Student: The target is a pentapeptide repeat-containing protein from Gammaproteobacteria, possibly just one domain of it: SDLAGGDFRGLDLRLLDAARVDFSDAYFRGADLRGVDLREARLEGASLAHAQISGTYFPLRLAPDEIRMSVNFGTRLRYLPEP
The starting design is a 94-residue minibinder: SISVPYMLDAIMDEARQAAKAVAEGKRKDVEQRADAIASMLKHLIEKYKDDGALQQMLIDIYQKLSKMMNAGIYSQEGFREIVDGASDFLRAIQ

The predicted pose of the binder on its target:
Amino acid sequence: SDLAGGDFRGLDLRLLDAARVDFSDAYFRGADLRGVDLREARLEGASLAHAQISGTYFPLRLAPDEIRMSVNFGTRLRYLPEP
Amino acid sequence: SISVPYMLDAIMDEARQAAKAVAEGKRKDVEQRADAIASMLKHLIEKYKDDGALQQMLIDIYQKLSKMMNAGIYSQEGFREIVDGASDFLRAIQ
């Protein structure tokens, strides 16, 4: 499903089935993503400001520092270059 | 544990994308990116509280951003100045 640019701020998303969902540029400020499997989702440009991400699985192209930066400062996620 | 060069790269990228968002009329996106840049700059200003010359460089960048945020008027050139300032700071600490 195409949820690009979607507004998910503050939502409890712990039961989310995110397989192959496009969350590009989406807003997750304050959302609860604990335990959610996002490895097959697209998250480029999404913002995780103050989201709860304990046990969340992220796509391999997102460096841990990008994720931490987004959670702490609200930056938009940037993917590592493809090899 | 996020390195200062990594954070400055993020500031420059956010500012470049904000400039693009200004050109595209995407005001909400501009405001969110400006908020992120401001948050990172405040963090760095505190981090460099014991080096007045470097801290002043960061404060100068922050004031350019604050001027746009306080006025509610954003420009591509304003964000370009932020990119340039962050780049200058990165050079200063290398």
Which part of the target matters here?

Tutor: A helical patch around Met69 and Phe73, with loops bearing Tyr27, Arg76 and Arg78. All structures and outcomes here are model predictions, untested by experiment. Each variant is compared with the template, the best design so far. The starting template has no reliable placement on the target, so no contacts can be assigned.

Student: Is the binder improved by mutating serine 1 to alanine and alanine 36 to glutamine?

Tutor: No, it's a predicted step backward. The binder's position stays uncertain, so contacts offer no explanation.

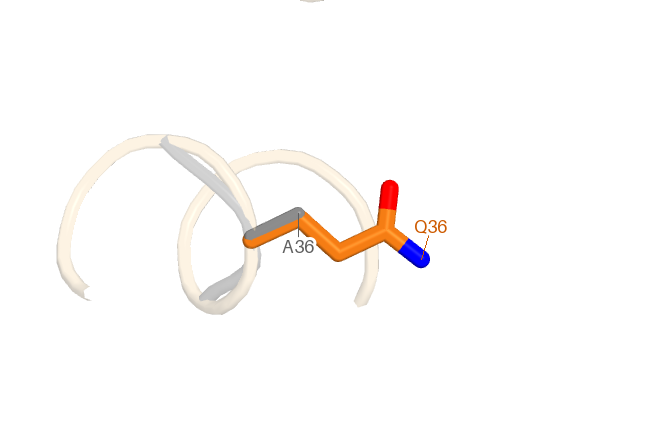
Alanine 36 to glutamine, with no target residue near enough to draw; close-ups show old side chains gray, new ones orange and target residues blue. Only one of the repeated predictions is pictured each time, with dashes for its possible hydrogen bonds; a bond that most other predictions lack is treated as absent in the text.

Student: True or false: glutamate 14 to glutamine with alanine 36 to leucine strengthens binding.

Tutor: False; modelled binding weakens, still without a dependable pose.

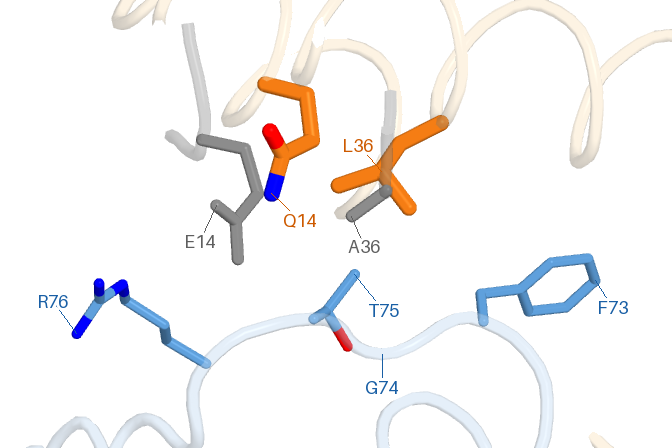
Glutamate 14 to glutamine and alanine 36 to leucine, with target Phe73, Thr75 and Arg76.

Student: Rate tyrosine 6 to arginine, in the first helix: helps, hurts or neutral?

Tutor: It's predicted to hurt. An aromatic ring gives way to a flexible positive charge, but no interface emerges to explain why.

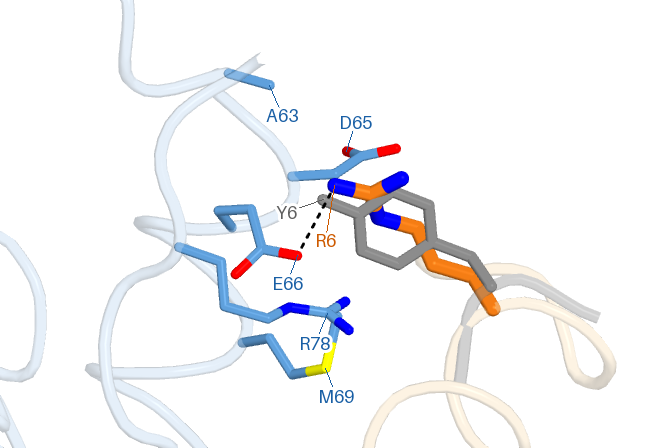
Tyrosine 6 to arginine, with target Asp65, Glu66 and Met69.

Student: Is aspartate 9 to glutamate with serine 39 to alanine bad news?

Tutor: Neither good nor bad, by prediction. Both changes are modest, and the pose remains unresolved.

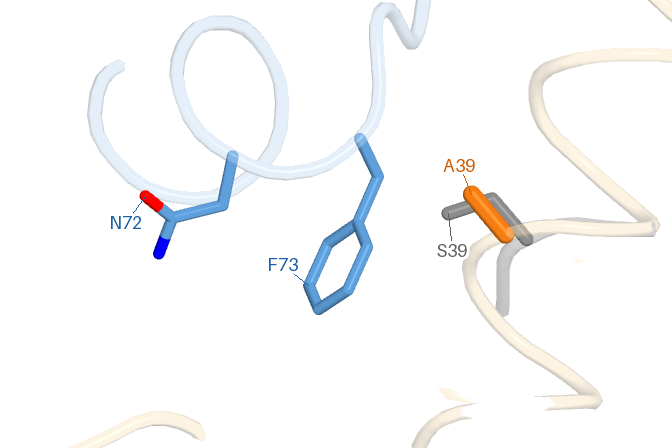
Serine 39 to alanine, with target Asn72 and Phe73.

Student: What happens with aspartate 9 to tryptophan and histidine 43 to leucine?

Tutor: Predicted binding goes down. The added hydrophobic surface brings no settled pose.

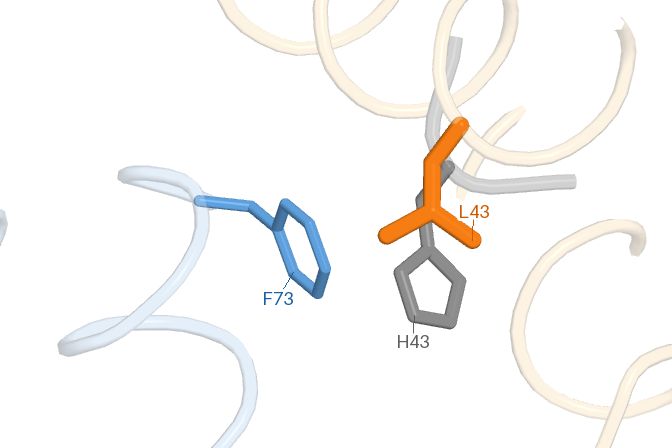
Histidine 43 to leucine, with target Phe73.

Student: Do glutamate 14 to arginine and lysine 28 to arginine improve on the template?

Tutor: No, they're a computed setback, again without trustworthy contacts.

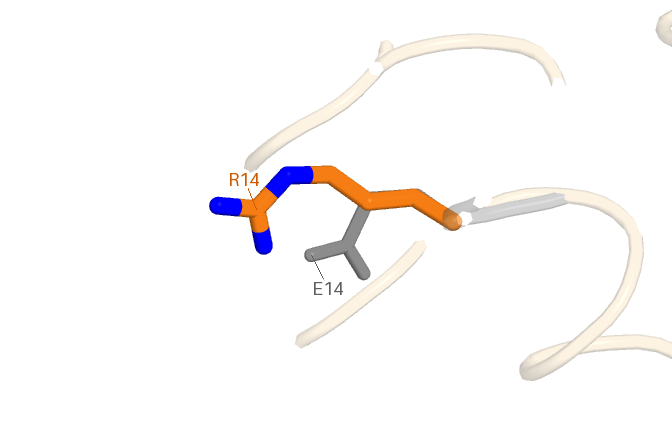
Glutamate 14 to arginine, with no target residue near enough to draw.

Student: True or false: lysine 28 to phenylalanine with glutamine 32 to methionine, in the second helix, strengthens binding.

Tutor: True; predicted binding improves greatly, making this the template. A clear pose appears, with both new side chains against target Tyr27. Nonpolar groups plausibly suit that ring better than the former polar ones, though their contributions can't be separated.

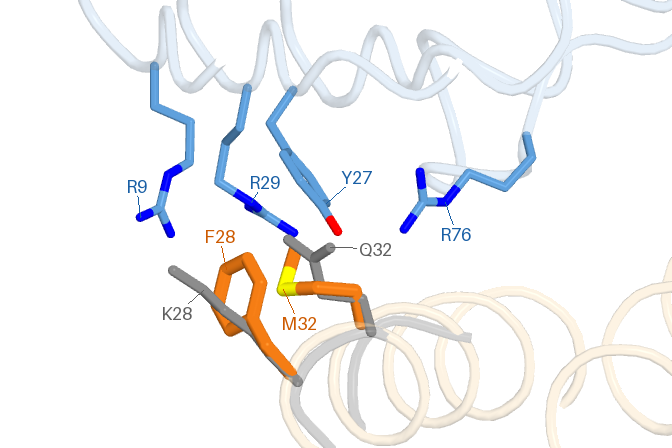
Lysine 28 to phenylalanine and glutamine 32 to methionine, with target Arg9 and Tyr27.

Student: Rate glutamate 14 to aspartate with methionine 32 to glutamine. Binder Glu14 lies against target Thr75 and hydrogen-bonds to the Arg76 backbone; Met32 meets target Tyr27.

Tutor: The pair hurts in the model. Gln32 still meets Tyr27, but Asp14 only grazes Arg76, and binder Asp13 loses its salt bridge to target Arg78. Aspartate may be too short, and glutamine too polar.

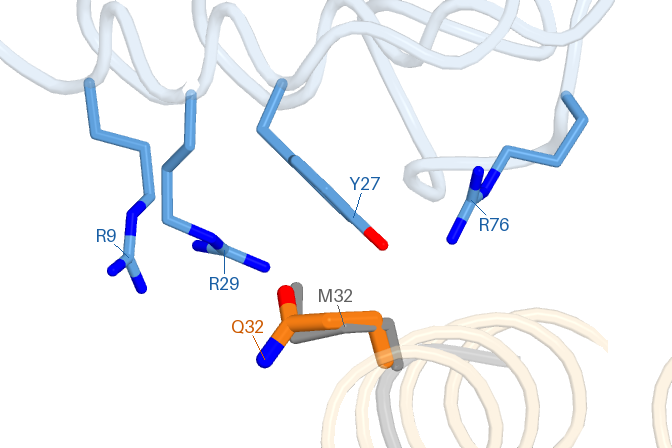
Methionine 32 to glutamine, with target Tyr27 and Arg76.

Student: Is arginine 33 to aspartate bad news? Binder Arg33 sits near target Arg76.

Tutor: No, it's predicted good news, and becomes the template. Asp33 forms a salt bridge with Arg76, likely turning repulsion into attraction. Binder Glu14 and Gln17 also settle against Arg76, and Phe28 against target Arg9, although binder Met40 leaves target Met69.

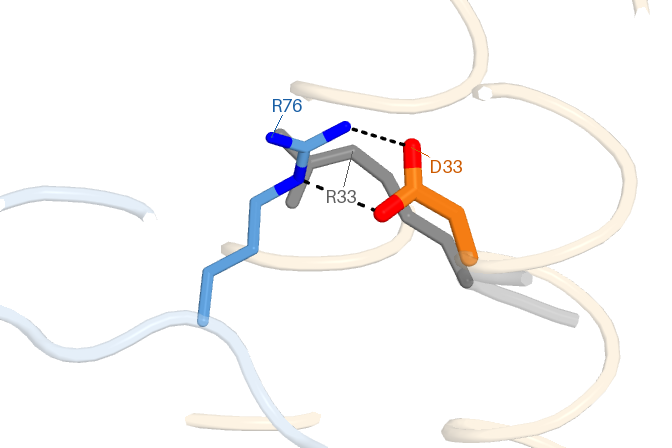
Arginine 33 to aspartate, with target Arg76.

Student: What happens with tyrosine 6 to arginine and alanine 36 to asparagine? Binder Tyr6 rests on target Asp65, Glu66 and Met69, hydrogen-bonding to Glu66; Ala36 lies against target Gly74 and Thr75.

Tutor: Predicted binding drops sharply, and the pose becomes unreliable. Losing the ring, crowding the close fit at Ala36, or both could be responsible.

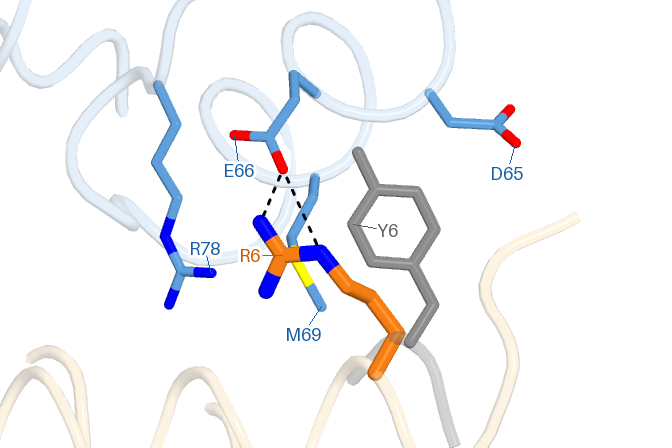
Tyrosine 6 to arginine, with target Asp65, Glu66 and Met69.

Student: Is aspartate 13 to histidine an improvement? Binder Asp13 leans on target Arg78 and forms a salt bridge with it.

Tutor: No, predicted binding slips back. His13 keeps the contact but not the salt bridge, suggesting the negative charge matters.

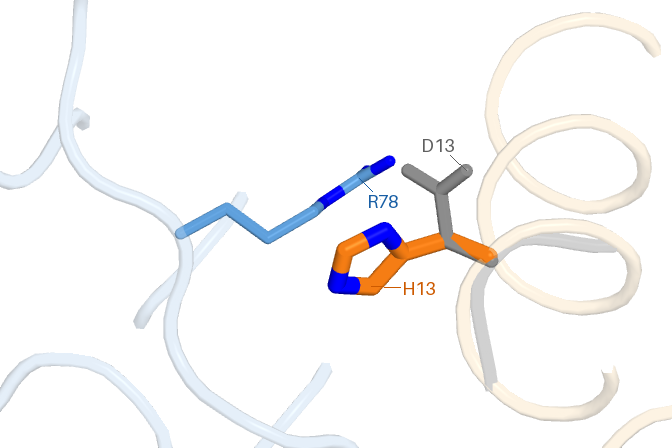
Aspartate 13 to histidine, with target Arg78.

Student: True or false: isoleucine 2 to glutamine with tyrosine 6 to lysine strengthens binding. Binder Ile2, in the opening loop, touches target Arg68 and Met69, while Tyr6 covers target Asp65, Glu66 and Met69.

Tutor: False; modelled binding gets much weaker. Both still touch Met69, binder Met40 rejoins them, and Lys6 pairs with Asp65. But the Arg68 and Glu66 contacts vanish, and the new salt bridge apparently can't make up for the lost packing and hydrogen bond.

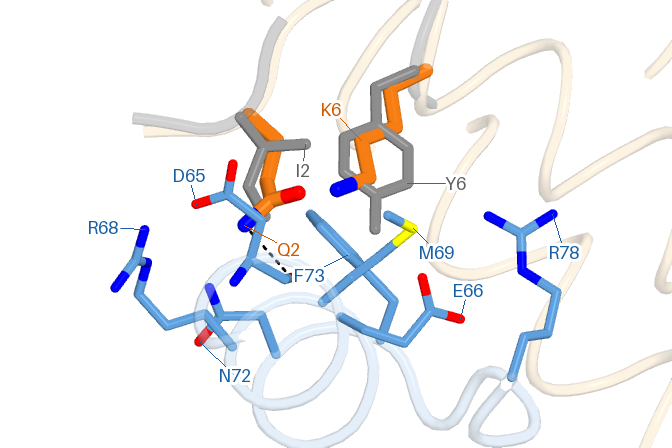
Isoleucine 2 to glutamine and tyrosine 6 to lysine, with target Asp65, Glu66, Arg68 and Met69.

Student: Rate isoleucine 2 to glutamate with aspartate 29 to valine. Binder Ile2 touches target Arg68 and Met69; Asp29 just brushes target Tyr27 and Arg76.

Tutor: They're predicted to hurt badly. Glu2 gains a salt bridge to Arg68 but leaves Met69, while Val29 remains marginal. Losing nonpolar packing, or a negative charge near Arg76, may explain it.

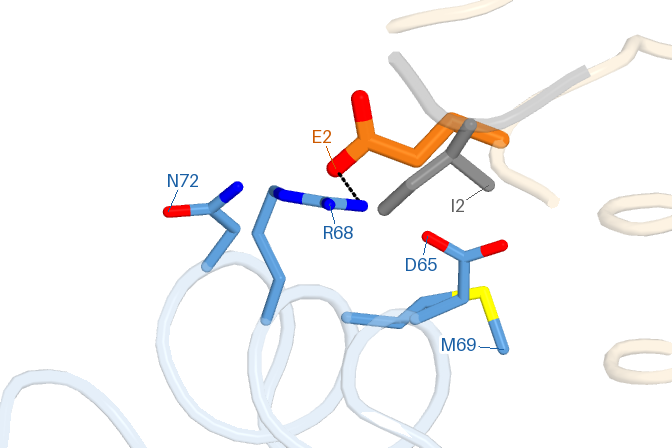
Isoleucine 2 to glutamate, with target Arg68 and Met69.

Student: Are alanine 15 to valine and methionine 69 to alanine bad news? Neither binder residue, in the first and third helices respectively, steadily touches the target.

Tutor: No, the prediction is good news, and both join the template. Neither replacement makes steady contact, yet binder Asp35 gains a salt bridge to target Arg29, and binder Met40 regains target Met69. The helices may shift subtly, but the cause is unclear.

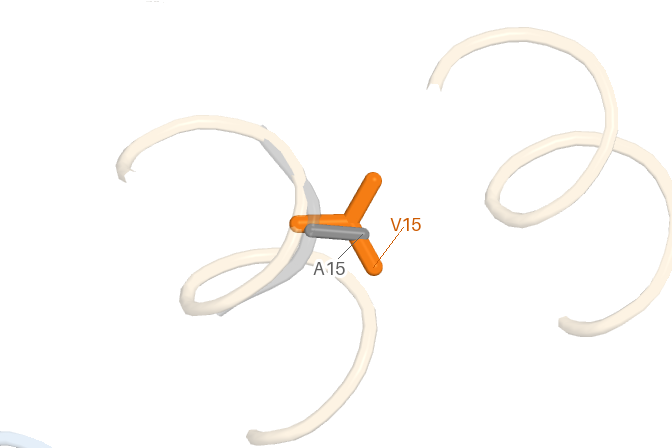
Alanine 15 to valine, with no target residue near enough to draw.

Student: What happens with phenylalanine 28 to arginine and aspartate 33 to glutamate? Binder Phe28 contacts target Arg9 and Tyr27; Asp33 pairs with target Arg76.

Tutor: Computed binding falls steeply. Glu33 keeps the salt bridge and Arg28 still reaches Tyr27, but it leaves Arg9, perhaps repelled. Binder Gln17, Asp35 and Ala36 also lose contacts. The longer glutamate could share the blame.

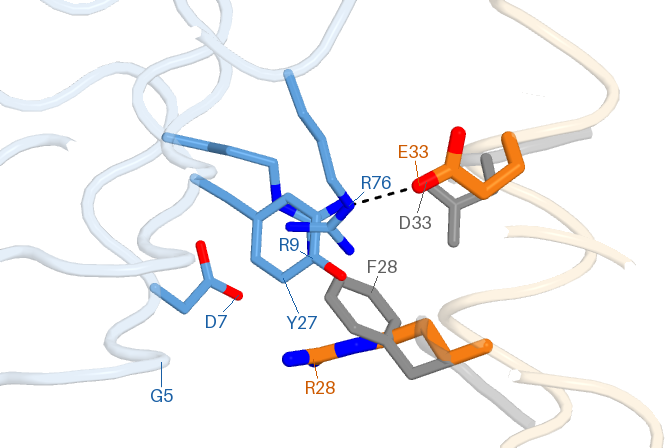
Phenylalanine 28 to arginine and aspartate 33 to glutamate, with target Arg9, Tyr27 and Arg76.

Student: Do tyrosine 6 to glutamine and aspartate 9 to asparagine beat the template? Binder Tyr6 holds target Asp65, Glu66 and Met69; Asp9 forms a salt bridge with target Arg78.

Tutor: No, they're a large predicted step backward. Both replacements only skim the target, and binder Asp13, Glu14 and Ala36 lose packing too. Removing a ring and a charge probably loosens the first helix's hold.

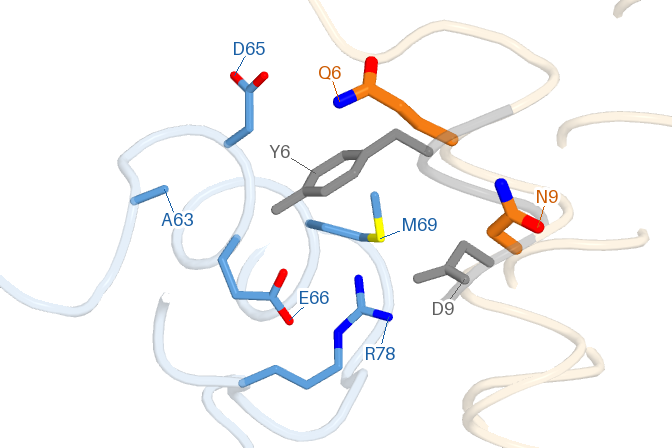
Tyrosine 6 to glutamine and aspartate 9 to asparagine, with target Asp65, Met69 and Arg78.

Student: True or false: glutamine 17 to serine with phenylalanine 79 to leucine strengthens binding. Binder Gln17 rests against target Arg76; Phe79, in the fourth helix, has no lasting target contact.

Tutor: True; predicted binding improves, and both carry forward. Ser17 hydrogen-bonds to Arg76, which may suit it better than simple packing. Leu79 makes no steady contact but could contribute indirectly.

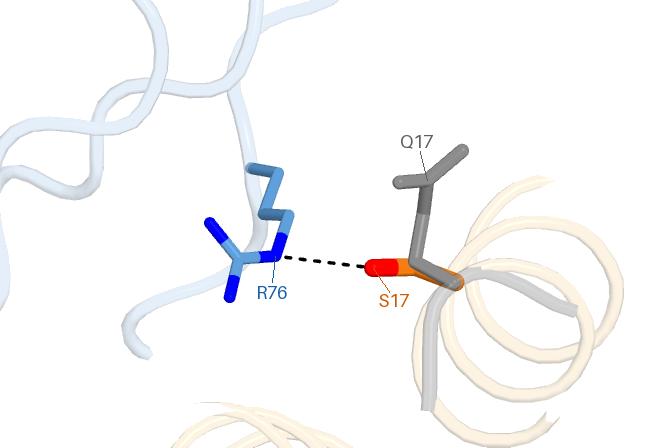
Glutamine 17 to serine, with target Arg76.

Student: Rate alanine 10 to glutamine with methionine 40 to phenylalanine. Both binder residues touch target Met69, and Met40 also meets target Phe73 and Thr75.

Tutor: They hurt greatly in the prediction, leaving no dependable pose. Both replacements are bulkier, so either may overfill a snug interface.

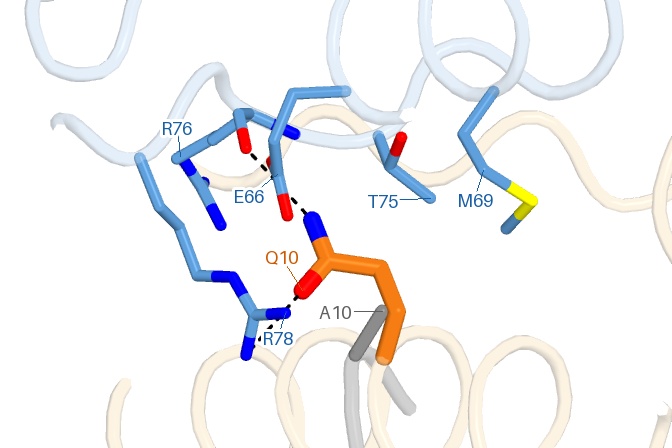
Alanine 10 to glutamine, with target Glu66, Met69 and Thr75.

Student: Which design comes out best?

Tutor: The template carrying Val15, Ser17, Phe28, Met32, Asp33, Ala69 and Leu79. It has a confidently modelled interface and is predicted to bind far better than the start: SISVPYMLDAIMDEVRSAAKAVAEGKRFDVEMDADAIASMLKHLIEKYKDDGALQQMLIDIYQKLSKMANAGIYSQEGLREIVDGASDFLRAIQ

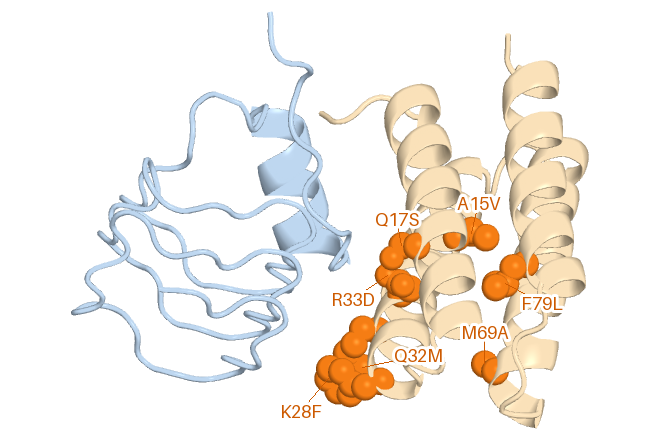
The final complex, target pale blue and binder pale orange, with side chains that differ from the start as orange spheres.

Student: So what does this target want from a binder?

Tutor: The predictions favor nonpolar packing alongside acidic partners for its arginines. Binder Phe28 and Met32 cover target Tyr27. Binder Ile2, Tyr6, Ala10 and Met40 surround target Met69, with Tyr6 also hydrogen-bonding to target Glu66. Binder Met7, Ser39, Met40 and His43 meet target Phe73.

Target Arg78 pairs with binder Asp9 and Asp13. Target Arg76 takes salt bridges from binder Asp29 and Asp33, and hydrogen bonds from Ser17 and, through its backbone, Glu14.

In the binder, the predictions argue against positive charge at 33 and removing the acid at 13. More tentatively, since these mutations come in pairs, they disfavor extra bulk at 10, 36 and 40, and trading the packing side chains at 2, 6 and 28 for flexible polar ones, even when a salt bridge results.